Mutations in a nanobody designed against a ThiS family protein

The target is a ThiS family protein from Candidatus Methanoperedenaceae.

Target sequence: MKVKINYDYSQQALLGKEDEVEVAENTTLGELLAQIDARIIEIGEKKNIDVSGLYMLRNEELGCIVAINKKPPENLLKYKLQNGDEIDIVFGFCGG

Starting nanobody sequence: QVQLVESGGGLVQAGGSLRLSCAASGRTSSIDAMGWFRQAQGKEREFVATIFTINGGPYYTNSVKGRFTISRDDATNTVYLQMNSLKPEDTAIYYCAAFTRGDYTGLFEPSGYDYWGQGTQVTVSS

Computed backbone of the complex, before any changes:
């Protein structure tokens, strides 16, 4: 099944604006985000760039704001993805 | 249509600090990010740091994280690179560059940047 993910502005330099991801049935939001964080780590290693601020999971907990179909996810990271889900990622703004 | 002028380079002893400035003029509204690259003698130009014109980043190459800080003054369209704890390995020509693509692929590569300054020399003596 396919889901669409729209990345936070800060992630777009690594990942692009958006991605369509094919996932197995019963894949959870947490599993998808962990898979993408692994890609972020790999890209950072290949390009020799510090990417530690771009992870979506922090200590296996959600480290960003996530919306699924414009609503917060039910069951957070345990939410089971559905075909055609649209996921939006937003990092918190550090006050200046 | 974008002009970039670097300043602030020079000679400094290891452990010292320098602050580079890059003033942008012209069609600055088209700039999505500004960054710094450096080129040591006999080496290719490499990414150092970049910052978006709105909320996002900054990004650093691993070797400068914790020592260099990139910042932006929107009122003057000026980007700064504060370089602390300088090492002889930081010796290079430092170039300011402007990213205008709207699509952020290539942000960490020289080929992704459309406008460049003339460079400023930074020399770190041991």
């Amino acid at each position: 099944m396919k889901v669409k993910i729209n990345y936070d502005y800060s992630q777009q330099a690594l990942l692009g604006k958006e991605d369509e991801v094919e996932v197995a049935e019963n894949t959870t939001l947490g599993e998808l985000l962990a898979q993408i964080d692994a890609r972020i780590i790999e890209i950072g290693e290949k390009k020799n760039i510090d990417v530690s601020g771009l992870y979506m999971l922090r200590n296996e907990e959600l480290g960003c704001i996530v919306a699924i179909n414009k609503k917060p996810p039910e069951n957070l990271l345990k939410y089971k993805l559905q075909n055609g889900d649209e996921i939006d990622i937003v990092f918190g703004f550090c006050g200046g | 249509q974008v002009q970039l002028v670097e300043s602030g380079g020079g000679l400094v002893q290891a452990g010292g600090s320098l602050r580079l400035s890059c003033a942008a003029s012209g069609r600055t509204s088209s700039i999505d990010a500004m960054g710094w690259f450096r080129q040591a003698q006999g080496k290719e130009r490499e990414f150092v740091a970049t910052i978006f014109t709105i909320n996002g980043g900054p990004y650093y190459t691993n070797s400068v994280k914790g020592r260099f800080t990139i910042s932006r003054d929107d009122a003057t369209n000026t980007v700064y690179l504060q370089m602390n704890s300088l090492k002889p390995e930081d010796t290079a020509i430092y170039y300011c560059a402007a990213f205008t693509r709207g699509d952020y692929t290539g942000l960490f590569e020289p080929s992704g940047y459309d406008y460049w300054g003339q460079g400023t020399q930074v020399t770190v003596s041991s």

The structures and outcomes described here are all computed predictions, and none has been checked by experiment.

1. Think of Gly57Arg/Phe108Tyr as a predicted downgrade to binding relative to the starting design. The mutations put a long, positively charged side chain in the binder's CDR2 loop and add a hydroxyl to an aromatic ring in CDR3. Neither nanobody can be placed reliably on the target, so contacts cannot explain the difference. The starting design remains the running best.

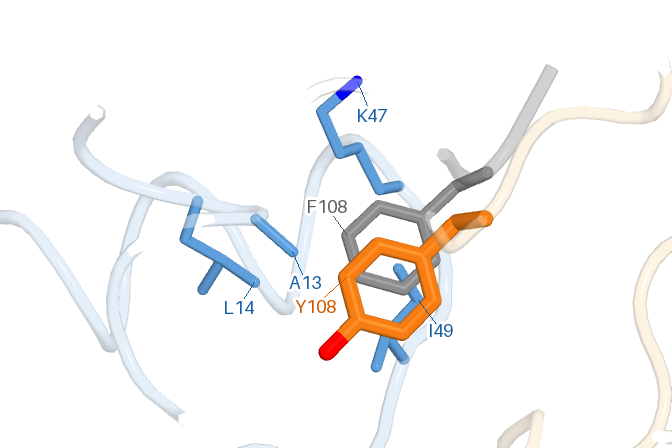
Phe108Tyr near target Ala13, Leu14, Lys47 and Ile49, with the old side chain in gray, the new one in orange and target residues in blue. The close-ups each come from a single predicted structure, whose polar contacts are dashed; the text goes by what most predictions agree on, which may be fewer bonds.

2. The binder is altered by Ser29Phe/Phe99Glu, and its predicted grip on the target tightens. The nanobody now takes a defined position on the target, yet neither Phe29 in CDR1 nor Glu99 in CDR3 makes a lasting contact. The benefit may be indirect, perhaps through loop shape, and cannot be assigned to either mutation. Both are carried forward.

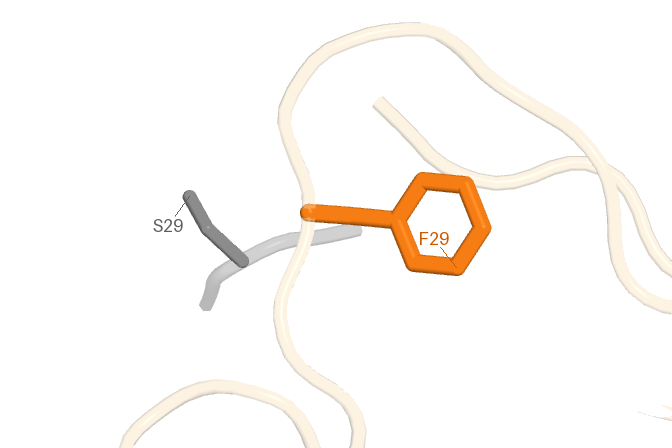
Ser29Phe, with no target residue near enough to be drawn.

3. In the Phe52Met/Gly57Arg variant, modelled recognition of the target is improved over the running best. In CDR2, Phe52 lay against target Ser10 and Ala13, whereas Met52 meets target Tyr9. Gly57 had no persistent contact, but Arg57 rests against target Ser10 and Leu54 and hydrogen-bonds to target Ser10 and the Gly53 backbone. Binder Asn55 and Tyr59 also gain hydrogen bonds to target Ser10, while CDR3 gives up backbone bonds to target Ala13. A richer polar network around CDR2 plausibly outweighs that loss. This design becomes the running best.

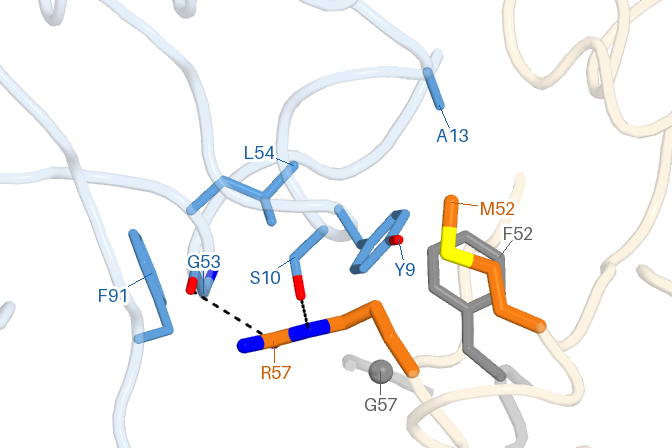
Phe52Met/Gly57Arg with target Tyr9, Ser10, Ala13, Gly53, Leu54 and Phe91.

4. Met52Glu/Tyr104Ser amounts to a downgrade in predicted binding. Glu52 keeps the methionine's contact with target Tyr9 and adds a hydrogen bond to target Ser10. In CDR3, Ser104 replaces a ring that lay against target Tyr9, staying in contact and bonding to the target backbone at Tyr9 and Ala13. However, binder Ile54, Arg57 and Tyr59 each lose packing against this helix. The new hydrogen bonds may not repay the lost nonpolar surface and the cost of partly burying a charge. Neither mutation is kept.

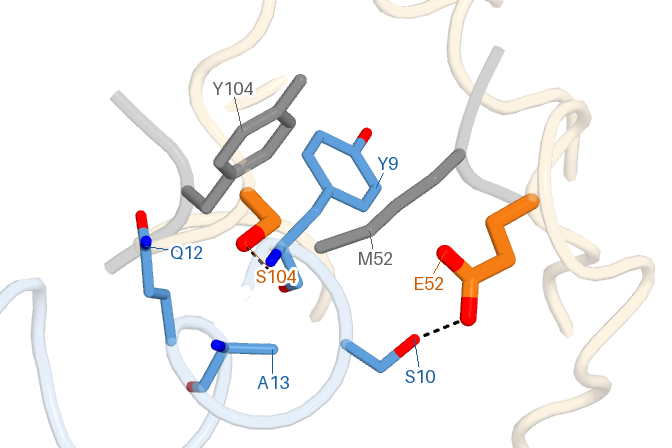
Met52Glu/Tyr104Ser with target Tyr9, Ser10, Gln12 and Ala13.

5. The binder is altered by Ile54Leu/Tyr59Leu, and its computed grip stays about as it was. Binder Leu54 meets target Tyr9 as the isoleucine did. Leu59 retains the tyrosine's contact with target Leu54, but not its contact with target Ala13 or its hydrogen bond to the target Ser10 backbone. Other contacts shift, and gains such as a restored backbone bond from binder Tyr104 to target Ala13 may compensate. The running best is unchanged.

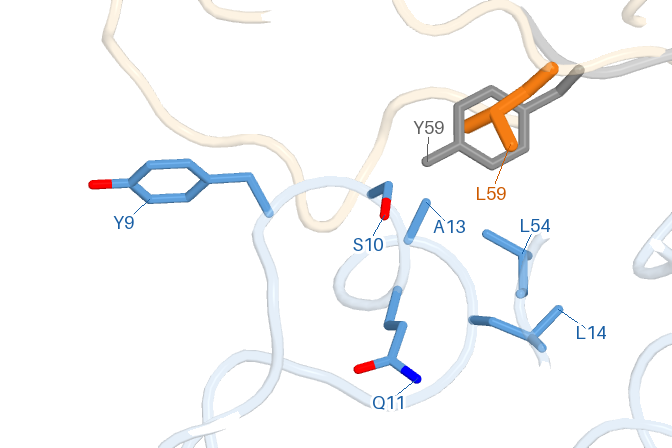
Tyr59Leu with target residues including Ser10, Ala13 and Leu54.

6. In the Thr105His/Phe108Met variant, predicted recognition is far poorer than in the running best. Thr105 only grazed target Gln12, Ala13 and Gly16, while Phe108 sat against a hydrophobic patch formed by target Ala13, Leu14 and Ile49. The variant has no dependable binding position. A flexible methionine may cover that patch less well than a ring, although the bulkier histidine could also be responsible. Both mutations are dropped.

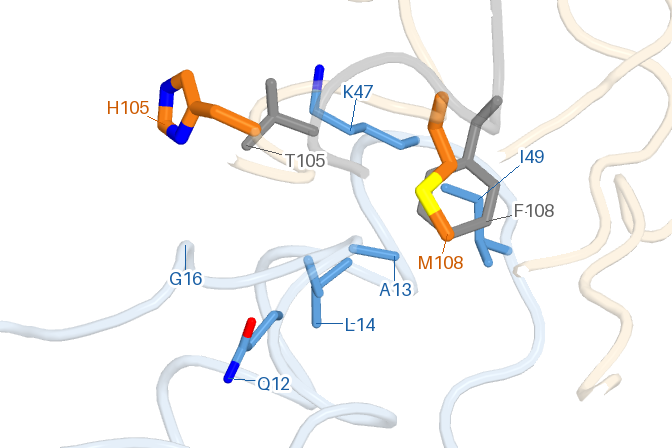
Thr105His/Phe108Met with target Gln12, Ala13, Leu14, Gly16, Lys47 and Ile49.

7. Think of Arg57Glu/Phe108Trp as a large downgrade to predicted binding. Glutamate shortens the side chain that hydrogen-bonded to target Ser10 and Gly53 and reverses its charge, while tryptophan enlarges the ring facing target Ala13, Leu14 and Ile49. Lost hydrogen-bond donors or crowding could each be at fault, but the modelled complex is too uncertain to show new contacts. The running best stands.

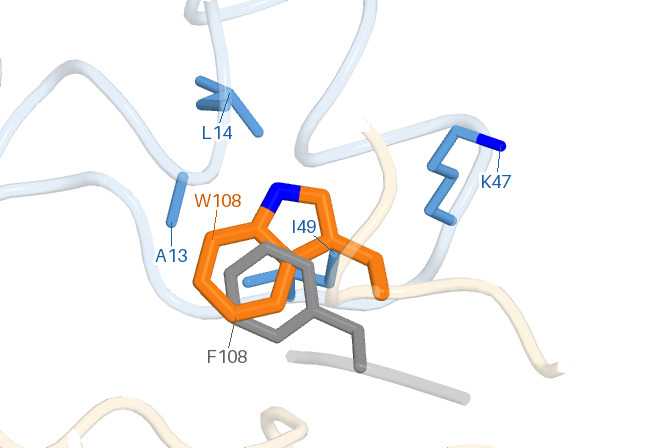
Phe108Trp with target Ala13, Leu14, Lys47 and Ile49.

8. Altering the binder by Ile54Val/Leu107Ile leaves its predicted grip essentially as it was. Val54 still reaches target Tyr9 despite being smaller, and Ile107 settles against target Ala13, which Leu107 only brushed. Both exchanges preserve a branched, nonpolar side chain, which probably explains the lack of change. Neither is carried forward.

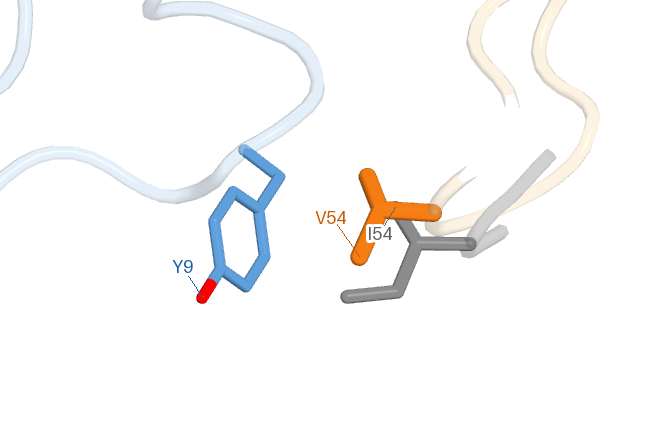
Ile54Val beside target Tyr9.

9. In the Ile54Arg/Phe108Leu variant, computed recognition is poorer than in the running best. Arg54 remains against target Tyr9, and Leu108 touches target Ala13, Leu14 and Ile49 as the phenylalanine did. Elsewhere, binder Thr61 loses a hydrogen bond to target Asn48. Leucine may fill the hydrophobic patch less fully, or a charge may be unwelcome at position 54, but the contacts do not distinguish these possibilities. The pair is discarded.

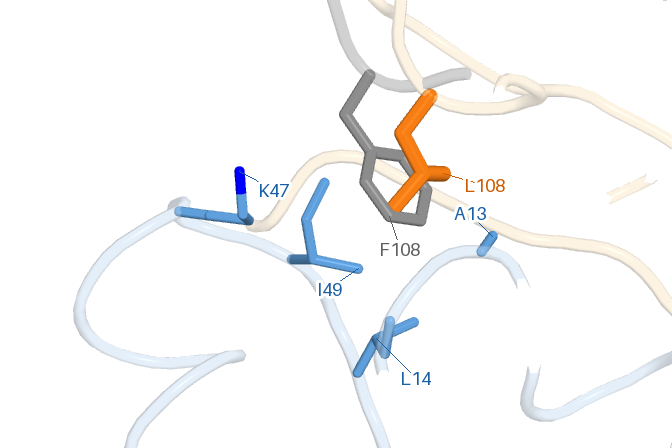
Phe108Leu with target Ala13, Leu14, Lys47 and Ile49.

10. Think of Gly106Leu/Ser111Glu as a predicted upgrade to binding. Neither CDR3 position holds a consistent contact with the target before or after. Instead, binder Tyr104 gains a backbone hydrogen bond with target Ala13, binder Asn55 meets target Phe93, and binder Tyr59 shifts its packing from target Ala13 to Ser10. Replacing a glycine may restrict the loop to a useful shape, though the glutamate's contribution cannot be separated. This design becomes the running best.

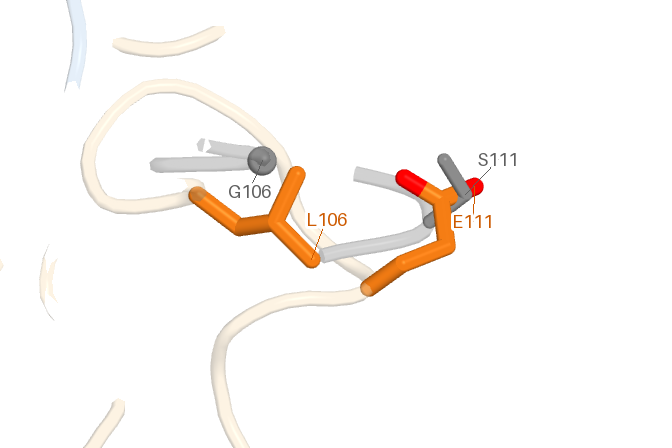
Gly106Leu/Ser111Glu, with no target residue close enough to appear.

11. The binder is altered by Tyr59Met/Asp103Glu, and its expected grip is about the same. Met59 only skims target Ser10, giving up the tyrosine's hydrogen bond there and its contact with target Leu54. The longer Glu103 forms a salt bridge with target Lys17, which Asp103 scarcely reached. These changes, along with rearranged contacts elsewhere, appear to cancel. The running best is retained.

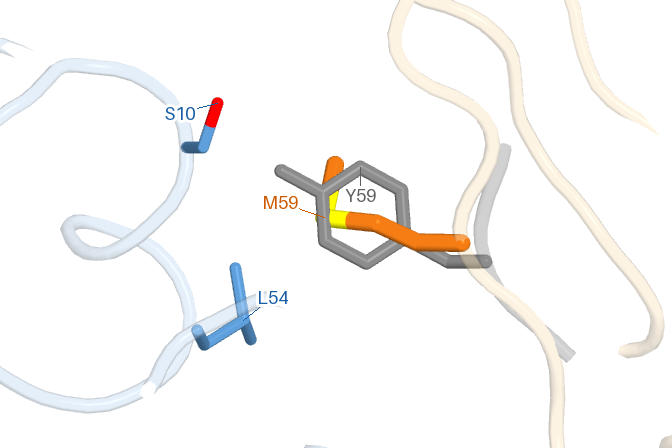
Tyr59Met with target Ser10 and Leu54.

12. In the Tyr104Gln/Phe108Asn variant, modelled recognition is much poorer than in the running best. Tyr104 lay against target Tyr9 and shared a backbone bond with target Ala13, while Phe108 covered the hydrophobic patch. With both rings replaced by polar amides, no reliable complex emerges. Amides are probably a poor match for these largely nonpolar surfaces, and neither is kept.

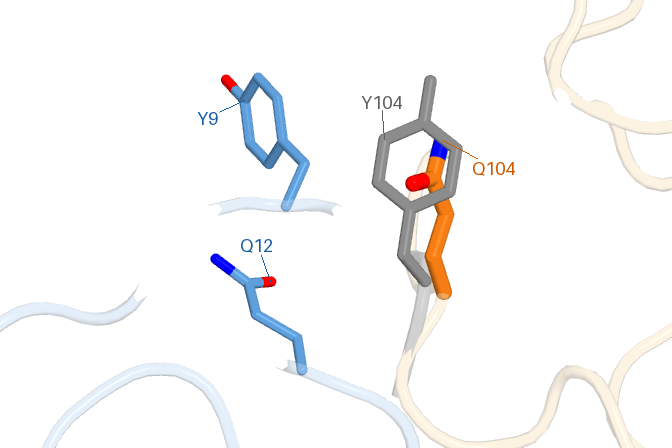
Tyr104Gln, with the variant overlaid on the earlier design's pose, beside target Tyr9 and Gln12.

13. Thr105Pro/Glu109Ser is a downgrade to predicted binding. Thr105 rested against target Gln12 and Lys17, whereas Pro105 accepts a hydrogen bond from target Lys47 through its backbone. Ser109 loses the glutamate's salt bridge to that lysine and finds no stable partner. Binder Tyr104 gains packing, but Met52 and Asn55 lose some. The missing charge pair or a loop reshaped by proline could account for the decline. The running best stands.

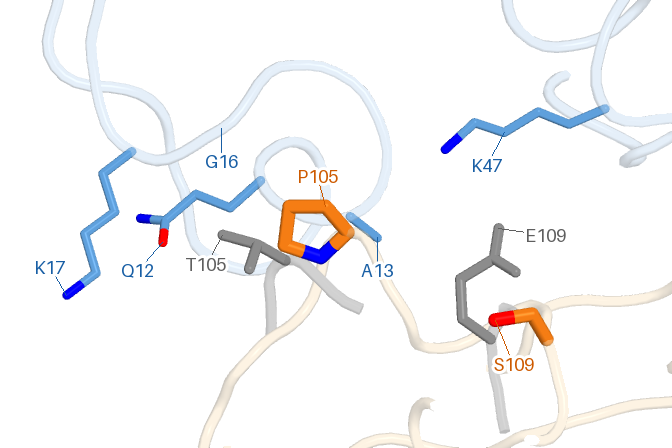
Thr105Pro/Glu109Ser with target Gln12, Ala13, Gly16, Lys17 and Lys47.

14. The binder is altered by Tyr104His/Phe108Tyr, and its modelled grip loosens. His104 preserves the contacts with target Tyr9 and Ala13, and Tyr108 those with target Ala13, Leu14 and Ile49. The losses lie elsewhere, as binder Phe47, Met52 and Tyr59 part from target Ile49, Ser10 and Leu54, respectively. More polar rings may seat the nanobody differently even while touching the same residues. Neither mutation is adopted.

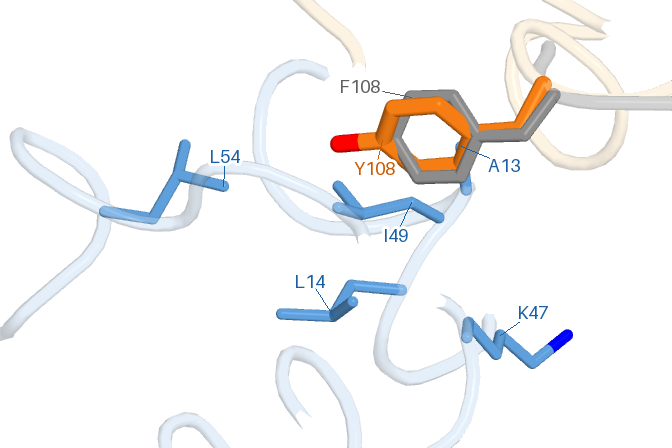
Phe108Tyr with target Ala13, Leu14, Lys47, Ile49 and Leu54.

15. In the Glu99Asp/Thr105Glu variant, predicted recognition falls below that of the running best. Binder position 99 has no lasting target contact with either acid. Glu105 keeps the threonine's contact with target Gln12 but exchanges target Lys17 for Gly16, forming no salt bridge, and binder Asn55 leaves target Phe93. These modest shifts do not clearly explain the result, and the shorter Asp99 may act indirectly. Both mutations are dropped.

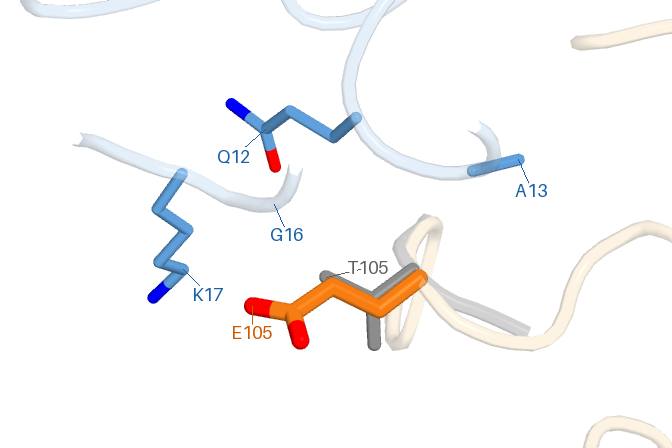
Thr105Glu with target Gln12, Ala13, Gly16 and Lys17.

16. Think of Tyr104Leu/Leu107Asp as a steep downgrade to computed binding. Leu104 still meets target Tyr9 but lacks the backbone bond to target Ala13, and Asp107 loses the leucine's contact with that alanine. Binder Met52 and Thr105 also disengage from target Ser10 and Lys17, respectively. CDR3 seems to lose its footing on the helix, and a carboxylate would be ill suited to the nonpolar surface there. The running best is unchanged.

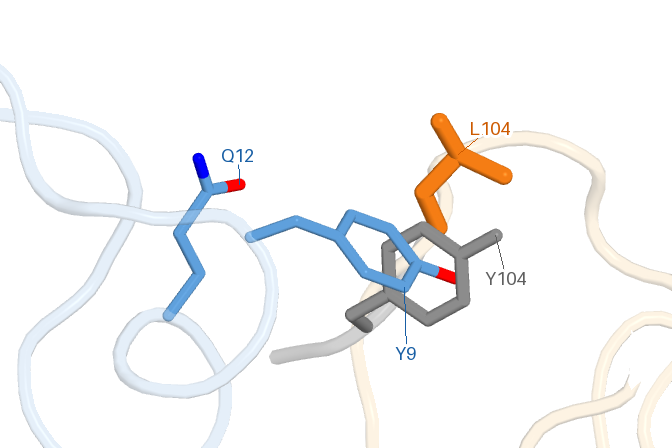
Tyr104Leu with target Tyr9 and Gln12.

17. Altering the binder by Arg57Lys/Tyr59Arg loosens its predicted grip. Lys57 touches target Cys94 in place of the arginine's partners, target Ser10, Gly53 and Leu54. Arg59 also leaves target Ser10, lying against target Ile49 and Leu54 and bonding to the target backbone at Asp50 and Ser52. The salt bridge between binder Glu109 and target Lys47 disappears as well. Positive charge alone apparently does not substitute for the earlier geometry, and the pair is not kept.

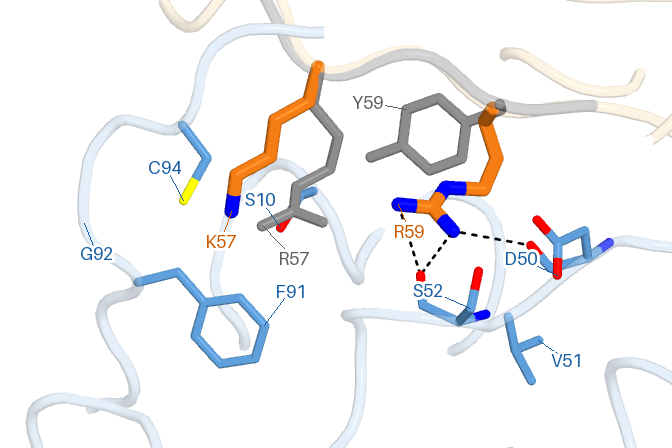
Arg57Lys/Tyr59Arg with target residues including Ser10, Asp50, Ser52 and Cys94.

18. In the Ile54Trp/Phe108Gly variant, expected recognition is far poorer than in the running best. Glycine removes the side chain that covered target Ala13, Leu14 and Ile49, and tryptophan adds bulk where Ile54 met target Tyr9. The nanobody's placement becomes uncertain. An uncovered hydrophobic patch would fit the other results at position 108, although crowding at position 54 is not excluded. Both mutations are discarded.

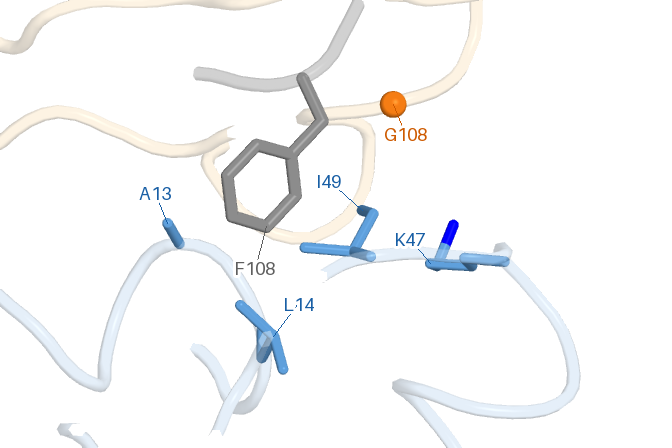
Phe108Gly with target Ala13, Leu14, Lys47 and Ile49.

19. Think of Arg57Met/Asp103Glu as a large predicted downgrade to binding. Met57 keeps the packing against target Ser10 and Leu54 but cannot donate the arginine's hydrogen bond to the target Gly53 backbone. Glu103 again turns a marginal contact with target Lys17 into a salt bridge, while binder Thr105 loses touch with that lysine. Because Asp103Glu is tolerated in design 11, the loss of arginine is the likelier cause, though neither mutation is tested alone. Neither is carried forward.

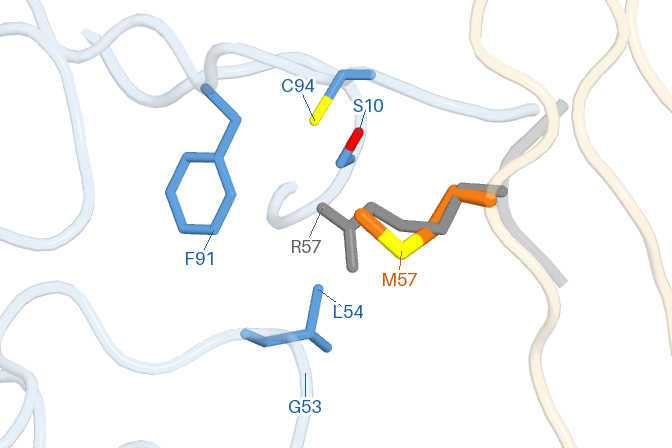
Arg57Met with target Ser10, Gly53, Leu54, Phe91 and Cys94.

The best design overall is design 10, which carries Ser29Phe/Phe52Met/Gly57Arg/Phe99Glu/Gly106Leu/Ser111Glu. It is predicted to bind far better than the starting nanobody, and its interface is modelled with confidence.

Final nanobody sequence: QVQLVESGGGLVQAGGSLRLSCAASGRTFSIDAMGWFRQAQGKEREFVATIMTINGRPYYTNSVKGRFTISRDDATNTVYLQMNSLKPEDTAIYYCAAETRGDYTLLFEPEGYDYWGQGTQVTVSS

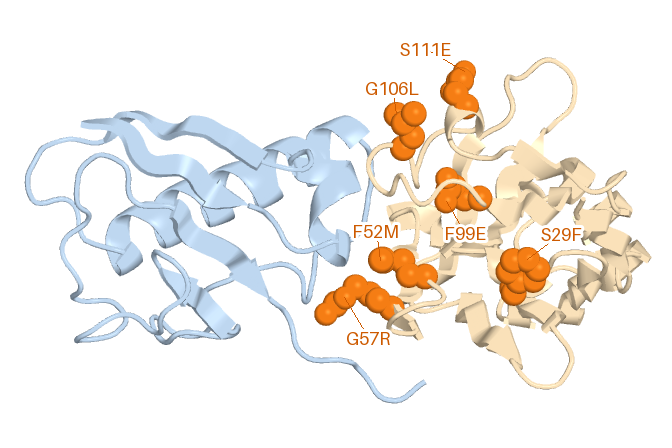
The whole final complex, with the target in pale blue, the binder in pale orange and side chains that differ from the start as orange spheres.

The predictions favor a binder that holds the target helix from Tyr9 to Leu14 with both CDR2 and CDR3. The framework adds support along a target loop: binder Phe47 lies against target Ile49, binder Tyr60, Thr61 and Asn62 hydrogen-bond to target Asn48 or Asp50, and binder Lys65 forms a salt bridge with target Asp50.

Since the mutations come in pairs, preferences at single positions are inferences. The clearest are for phenylalanine at binder position 108, against target Ala13, Leu14 and Ile49, and for tyrosine at 104, against target Tyr9. Within this interface, position 57 favors arginine, which combines packing with a hydrogen bond to the target Gly53 backbone. Weaker evidence supports methionine at 52, a small threonine at 105, a branched nonpolar residue at 107 and a glutamate at 109 opposite target Lys47. Binder Phe29, Glu99, Leu106 and Glu111 arrive in favorable pairs despite lacking persistent target contacts.

There is some latitude at binder position 54, which accepts leucine or valine, and at 59, where leucine and methionine appear in neutral designs. The predictions disfavor replacing Phe108 or Tyr104, even with other rings, exchanging Arg57 for lysine, methionine or glutamate, and placing acids at 52, 105 or 107 beside the helix. Above all, they favor keeping the nonpolar packing and backbone hydrogen bonds together over trading either for a new polar contact.